# Substitutions in a minibinder against a DUF6916 domain-containing protein

Target, a bacterial DUF6916 domain-containing protein: MQLMTLERFAGCLGQGFDVDLGATSVALTLSEARPLPQNGFATTMRQPFSLLFRSGSSVVLPQKIYRMTNATVGPIEIFIVPVARDRQGIVYQAIFN

Starting binder: MNLKEVLEKFKTVESIIVTRKEMESLVKEIKEVYEKKGYRVFIQRFKGSGSVVVRVLIFSGNFIVFTFFRPDPGDEFILYGTEVPPQ

Folding the sequences together gives this model.
């Protein structure tokens, strides 16, 4: 068992993550991976970090855990939250802590 | 609408539409309620080119996330609330 780390996701920048919605899927592109400050409140096994994913779909995915598949890391479950919409679509954030 | 009503409604729906005024009131109430229980609460605010997000993060062993997302200009925020194990 190995914790997902910022380094592993940084290796996936620009790659697609296919979100399984059952009858259909939505493709997200990993557009950003950044460390987050650790505020000293919680003991963690790793440095906290943030991922940004971008969707070209006009449909806003509700905040929840989604099963995704990526060519590099394989199947993974990620909790994502919509955080922005612009002309290129919708941006979602995942926080690992 | 208050936090108790929001939490009850989330038993049956995934999202709730609220106004900016309701969002500001709920953000304040969420912080007060969870800090009184001894949790650390963080509030994040982001503005895009036409969208706004306000997110309340609560660290309790699990991770509780309230998100108020305004995807388009206007007074309509989509509120989500989820408790998740740490990832």
């Amino acid at each position: 068992m190995q914790l997902m780390t910022l380094e592993r996701f940084a290796g996936c920048l620009g790659q697609g993550f296919d979100v399984d919605l059952g009858a259909t899927s939505v493709a997200l592109t990993l557009s950003e991976a950044r460390p987050l400050p650790q505020n000293g409140f919680a003991t963690t096994m790793r440095q906290p970090f943030s991922l940004l994913f971008r969707s070209g779909s006009s449909v806003v995915l509700p905040q929840k855990i989604y099963r995704m598949t990526n060519a590099t890391v394989g199947p993974i479950e990620i909790f994502i939250v919509p955080v922005a919409r612009d002309r290129q679509g919708i941006v979602y954030q995942a926080i690992f802590n | 609408m208050n936090l108790k009503e929001v939490l009850e409604k989330f038993k049956t729906v995934e999202s709730i539409i609220v106004t900016r005024k309701e969002m500001e009131s709920l953000v304040k109430e969420i912080k007060e309620v969870y800090e009184k229980k001894g949790y650390r609460v963080f509030i994040q605010r982001f503005k895009g080119s036409g969208s706004v997000v306000v997110r309340v993060l609560i660290f309790s062993g699990n991770f509780i996330v309230f998100t108020f997302f305004r995807p388009d200009p206007g007074d309509e925020f989509i509120l989500y609330g989820t408790e998740v194990p740490p990832q």

Every structure here is predicted, and every binding outcome is computed rather than measured.

## D72E and Q87V

Problem: The starting binder is the first reference, the design to beat. What happens with loop substitutions D72E and Q87V?

Solution: The variant scores far below the reference and cannot be placed reliably. Binder D72 originally forms a salt bridge with target R85, while binder Q87 hydrogen-bonds to target R46, F79, I95 and N97. This pairing cannot separate their effects.

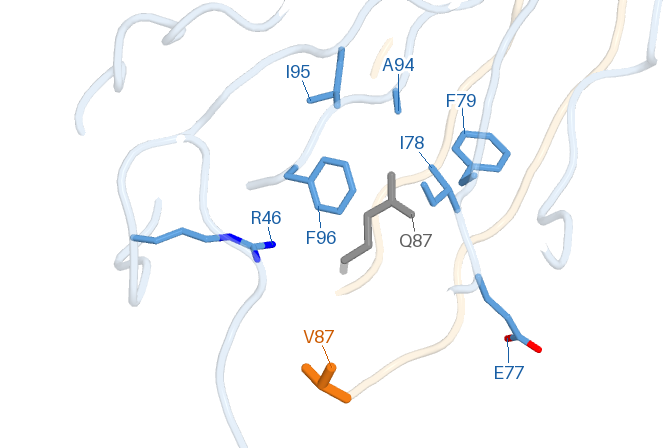
Q87V laid onto the earlier pose, with the old side chain gray, the new orange, and target residues including R46, F79 and I95 blue. Throughout, dashed lines are the polar contacts of just the one model drawn; the text goes by what most predictions agree on, which may be fewer bonds.

## P71E

Problem: How does P71E, in a binder loop, fare?

Solution: Predicted affinity is lower. Packing against target R85 becomes a salt bridge, but the binder shifts and its E14 loses a salt bridge to target K64. The rearrangement may cost more than the new contacts repay.

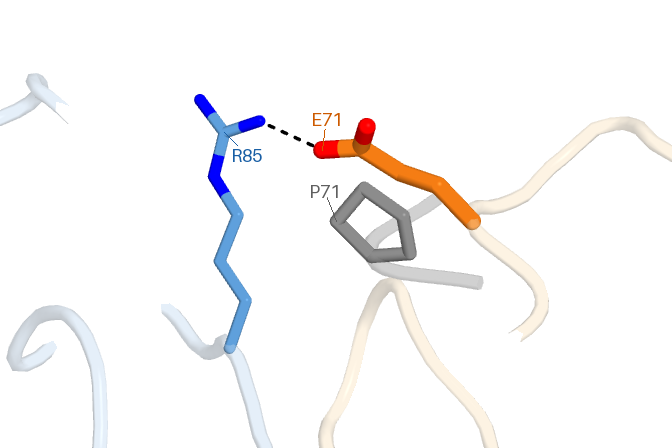
P71E beside target R85.

## V84E

Problem: What follows from V84E on binder strand 5?

Solution: It is predicted to be damaging. Valine touches target I65 and F79, whereas glutamate keeps only F79. A charge probably suits this hydrophobic patch poorly.

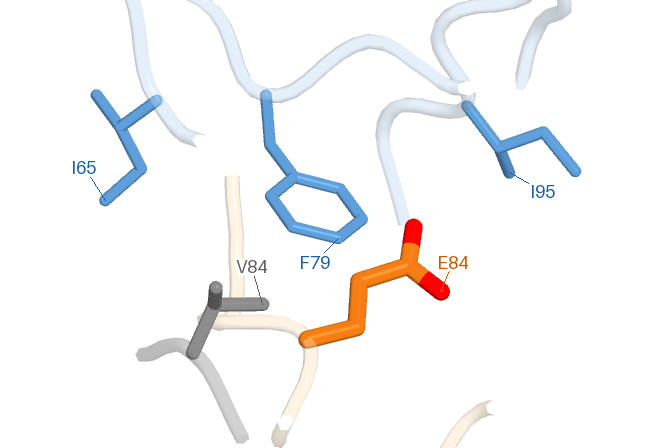
V84E with target I65, F79 and I95.

## V52I

Problem: What does V52I do on binder strand 3?

Solution: It is predicted to be tolerated, scoring about level with the reference, which stays. Neither side chain touches the target consistently, which may explain the indifference.

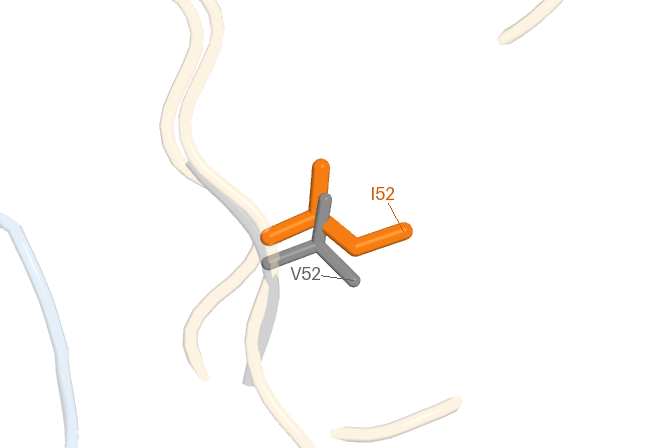
V52I, with no target residue close enough to draw.

## D72E

Problem: How does the loop substitution D72E fare alone?

Solution: Predicted affinity is much lower. Aspartate pairs with target R85, but glutamate yields no dependable binding arrangement. Since the charge is unchanged, side-chain length or loop geometry probably matters.

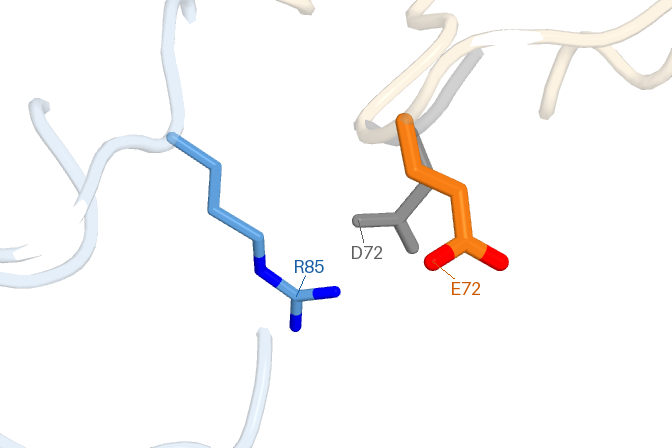
D72E near target R85.

## T82F

Problem: What is the effect of T82F on binder strand 5?

Solution: It scores far below the reference. Threonine hydrogen-bonds to target Q63 and rests against target F79. Phenylalanine lacks the hydroxyl and may crowd the site, and the binder's placement becomes uncertain.

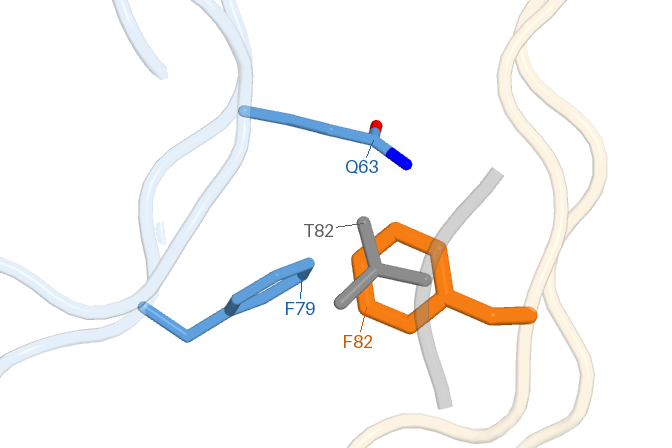
T82F with target Q63 and F79.

## Y80V

Problem: Where does Y80V, on the same strand, rank?

Solution: It is predicted to be severely damaging. Tyrosine covers target P62, Q63 and P82, a surface valine is probably too short to span. No convincing complex emerges.

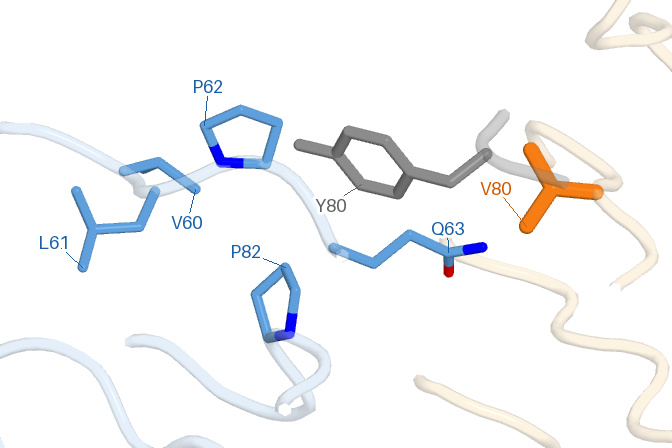
Y80V with target residues including P62, Q63 and P82.

## T67N

Problem: How does T67N on binder strand 4 compare?

Solution: Predicted affinity is far lower, and the docking is unreliable. Threonine hydrogen-bonds to target Q63 and touches target V81. Asparagine is also polar, but may be unable to reproduce that compact, branched fit.

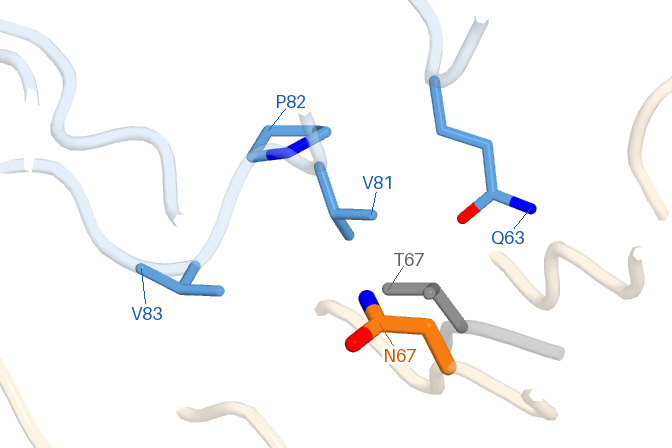
T67N with target Q63, V81, P82 and V83.

## Q87L

Problem: What happens with Q87L at the binder's C-terminus?

Solution: The variant scores below the reference. Glutamine lies against target F79 and F96 amid a hydrogen-bond network, while leucine makes no lasting contact. The amide probably anchors the tail to the target's backbone.

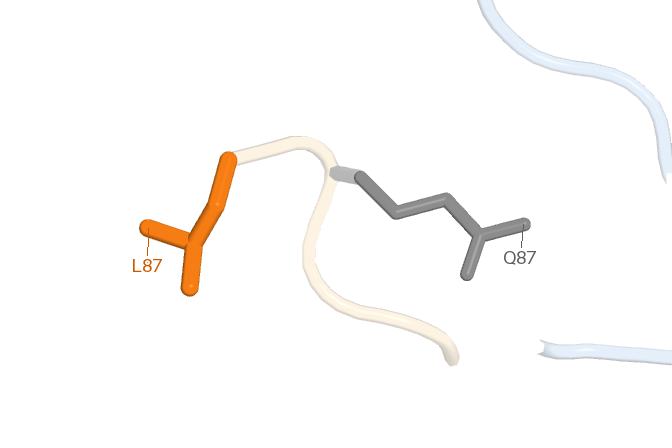
Q87L, with the old binder laid onto the new pose and no target residue close enough to draw.

## R55L

Problem: What does R55L do on binder strand 3?

Solution: It is predicted to be advantageous and becomes the reference. A hydrogen bond to target Q93 gives way to packing against target V81, and binder F59 reaches target N97. Nonpolar contact may help in this setting, although other contacts also change.

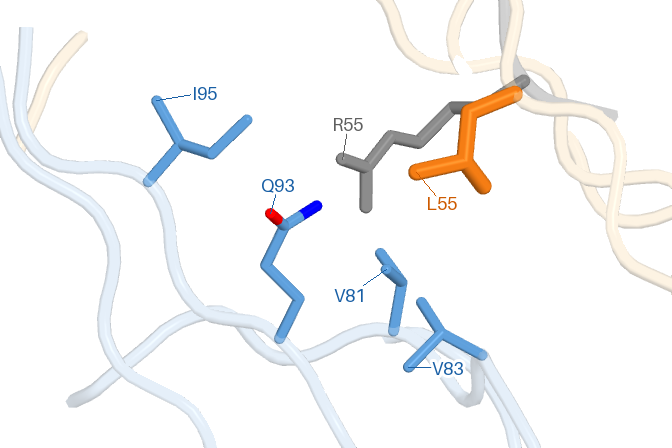
R55L with target V81, V83, Q93 and I95.

## F69H

Problem: How does F69H on binder strand 4 fare?

Solution: It scores far below the new reference. Phenylalanine contacts target V60, P82 and A84, but histidine retains only P82. The smaller, more polar ring seems ill suited to this nonpolar surface.

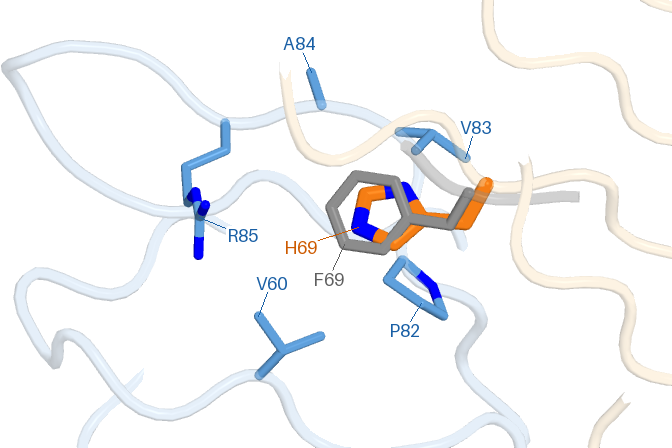
F69H with target residues including V60, P82 and A84.

## R70H

Problem: What follows from R70H in a binder loop?

Solution: Predicted affinity is higher, so R70H joins R55L in the reference. Neither residue steadily touches the target, leaving no direct explanation. Elsewhere, binder S49 and S51 gain hydrogen bonds to the backbone of target V83.

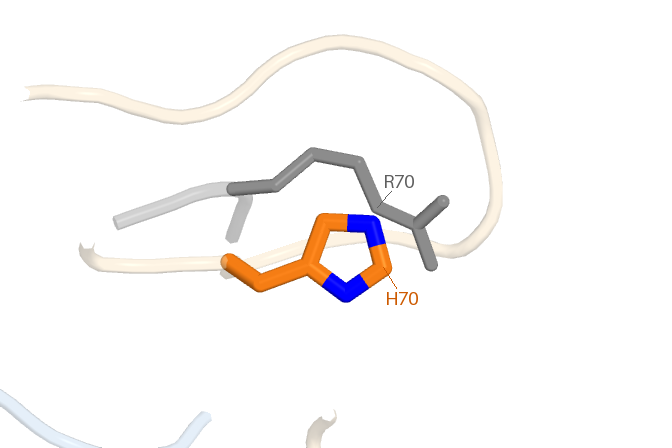
R70H, with no target residue within drawing range.

## S51D

Problem: Where does S51D on binder strand 3 rank?

Solution: It scores below the reference. Serine hydrogen-bonds to the backbone of target V83, whereas aspartate holds no steady contact, perhaps because a carboxylate cannot donate a hydrogen bond as a hydroxyl does.

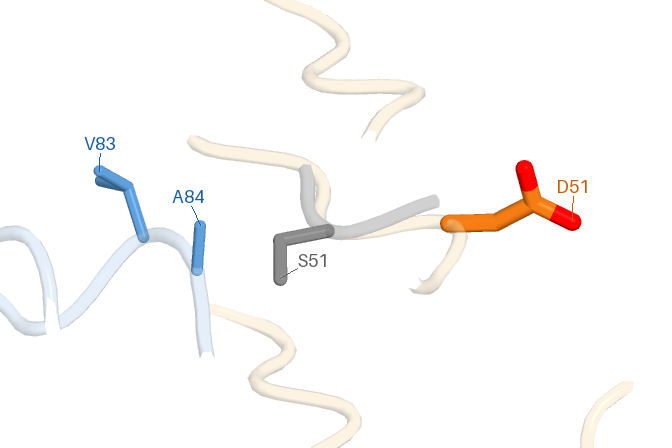
S51D beside target V83 and A84.

## Y80L

Problem: How does Y80L on binder strand 5 compare?

Solution: Predicted affinity is much lower. Leucine keeps target Q63 but loses target P62 and P82, and the binder moves. Together with Y80V, this suggests that the prolines favor a broad aromatic ring.

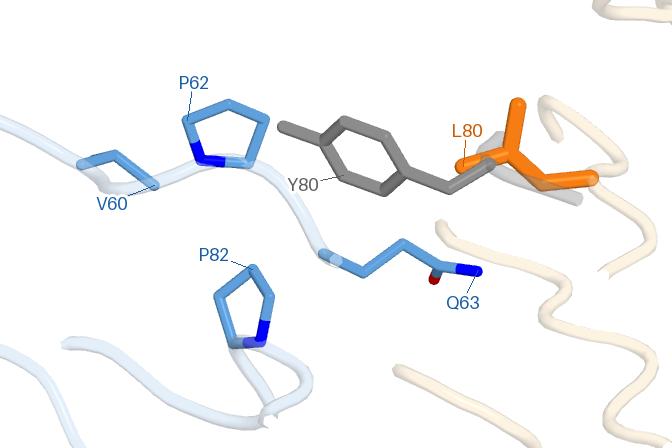
Y80L with target V60, P62, Q63 and P82.

## F69Y

Problem: What happens when F69Y adds a hydroxyl on binder strand 4?

Solution: The substitution is predicted to be highly damaging. Tyrosine hydrogen-bonds to target Q63 but gives up target V60, V83 and A84. The binder shifts, and its P71 and D72 lose target R85. The hydroxyl apparently does not fit the original arrangement.

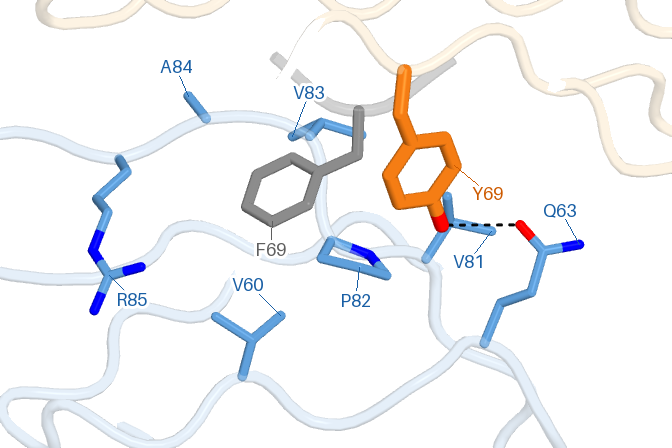
F69Y with target residues including V60, Q63 and P82.

## L55R and T82S

Problem: How do L55R, restoring arginine on binder strand 3, and T82S on strand 5 fare together?

Solution: The variant scores above the reference and replaces it. Leucine only grazes target I95, while arginine lies against target F41 and I95 and hydrogen-bonds to target Q93. Serine preserves threonine's hydrogen bond to target Q63 and contact with target F79. Neither substitution can be credited alone.

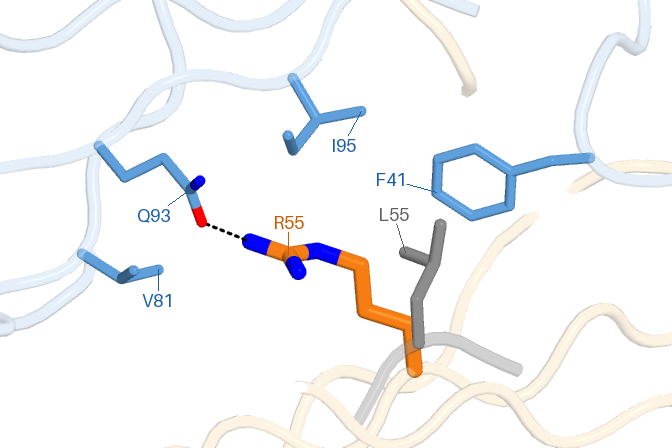
L55R with target F41, V81, Q93 and I95.

## F69V

Problem: What does F69V do on binder strand 4?

Solution: Predicted affinity is lower. Valine keeps target P82 and V83 but misses target V60 and A84, suggesting that this position needs reach as well as hydrophobicity.

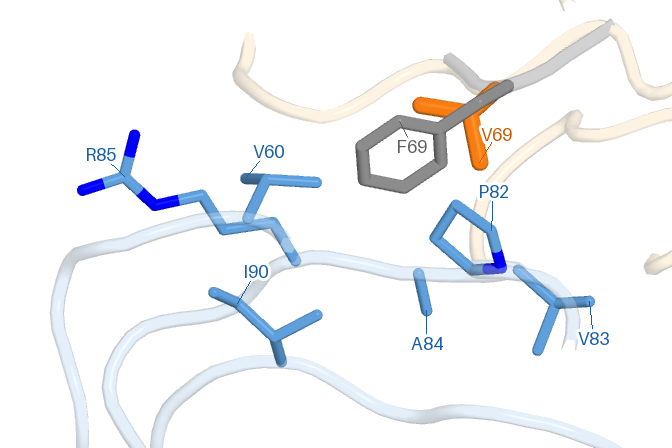
F69V with target residues including V60, P82, V83 and A84.

## Q44H and V65R

Problem: What results from Q44H on binder strand 2 with V65R on strand 4?

Solution: The pair is predicted to be damaging. Histidine maintains glutamine's hydrogen bond to target Q93. Arginine keeps valine's backbone hydrogen bond to target Q63 but no longer nestles against that residue. Either substitution could be responsible.

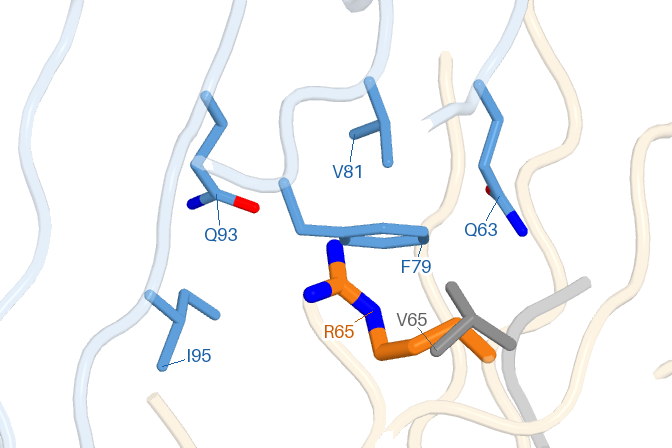
V65R with target residues including Q63, F79 and V81.

## R55H

Problem: How does R55H on binder strand 3 fare?

Solution: Predicted affinity is about unchanged, and the reference keeps arginine. Histidine retains target F41 but loses target I95 and Q93, so these contacts appear dispensable at this position.

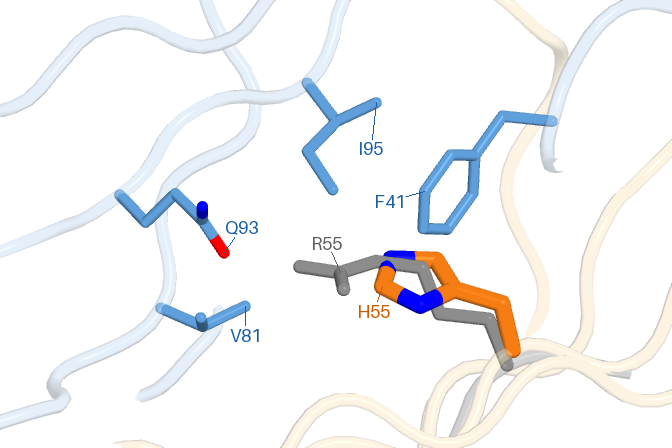
R55H with target F41, V81, Q93 and I95.

## The resulting design

The best design carries R70H and T82S and scores far above the start, with a confidently predicted interface.

Its sequence: MNLKEVLEKFKTVESIIVTRKEMESLVKEIKEVYEKKGYRVFIQRFKGSGSVVVRVLIFSGNFIVFTFFHPDPGDEFILYGSEVPPQ

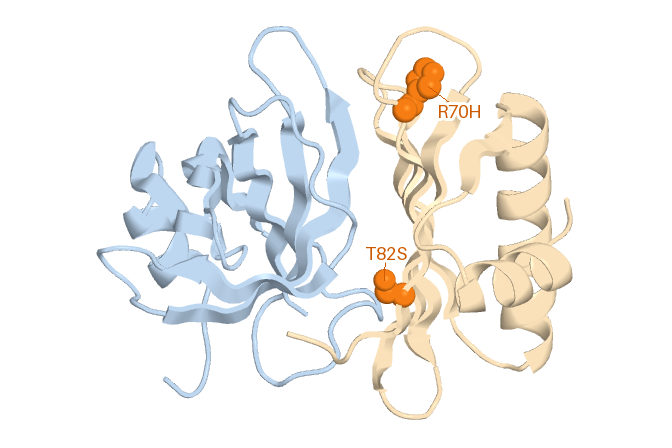
The whole complex, with the target pale blue, the binder pale orange, and side chains that differ from the start as orange spheres.

## What this target wants

The predictions favor aromatic rings around target P82: binder F69 extends to target V60 and A84, and binder Y80 to target P62. They also favor small hydroxyl side chains at binder positions 67 and 82 to hydrogen-bond with target Q63, and nonpolar binder V84 against target I65 and F79.

Elsewhere, they favor binder P71 and D72 beside target R85, binder S51 at the backbone of target V83, and binder Q87 securing the tail. Binder position 55 accepts varied chemistry, depending on context, and binder H70 seems to help indirectly.

Changes to avoid, by these predictions, are shrinking either aromatic residue, adding polarity at binder position 69 or bulk at 82, placing acids at 51, 71 or 84, lengthening D72, and making Q87 hydrophobic.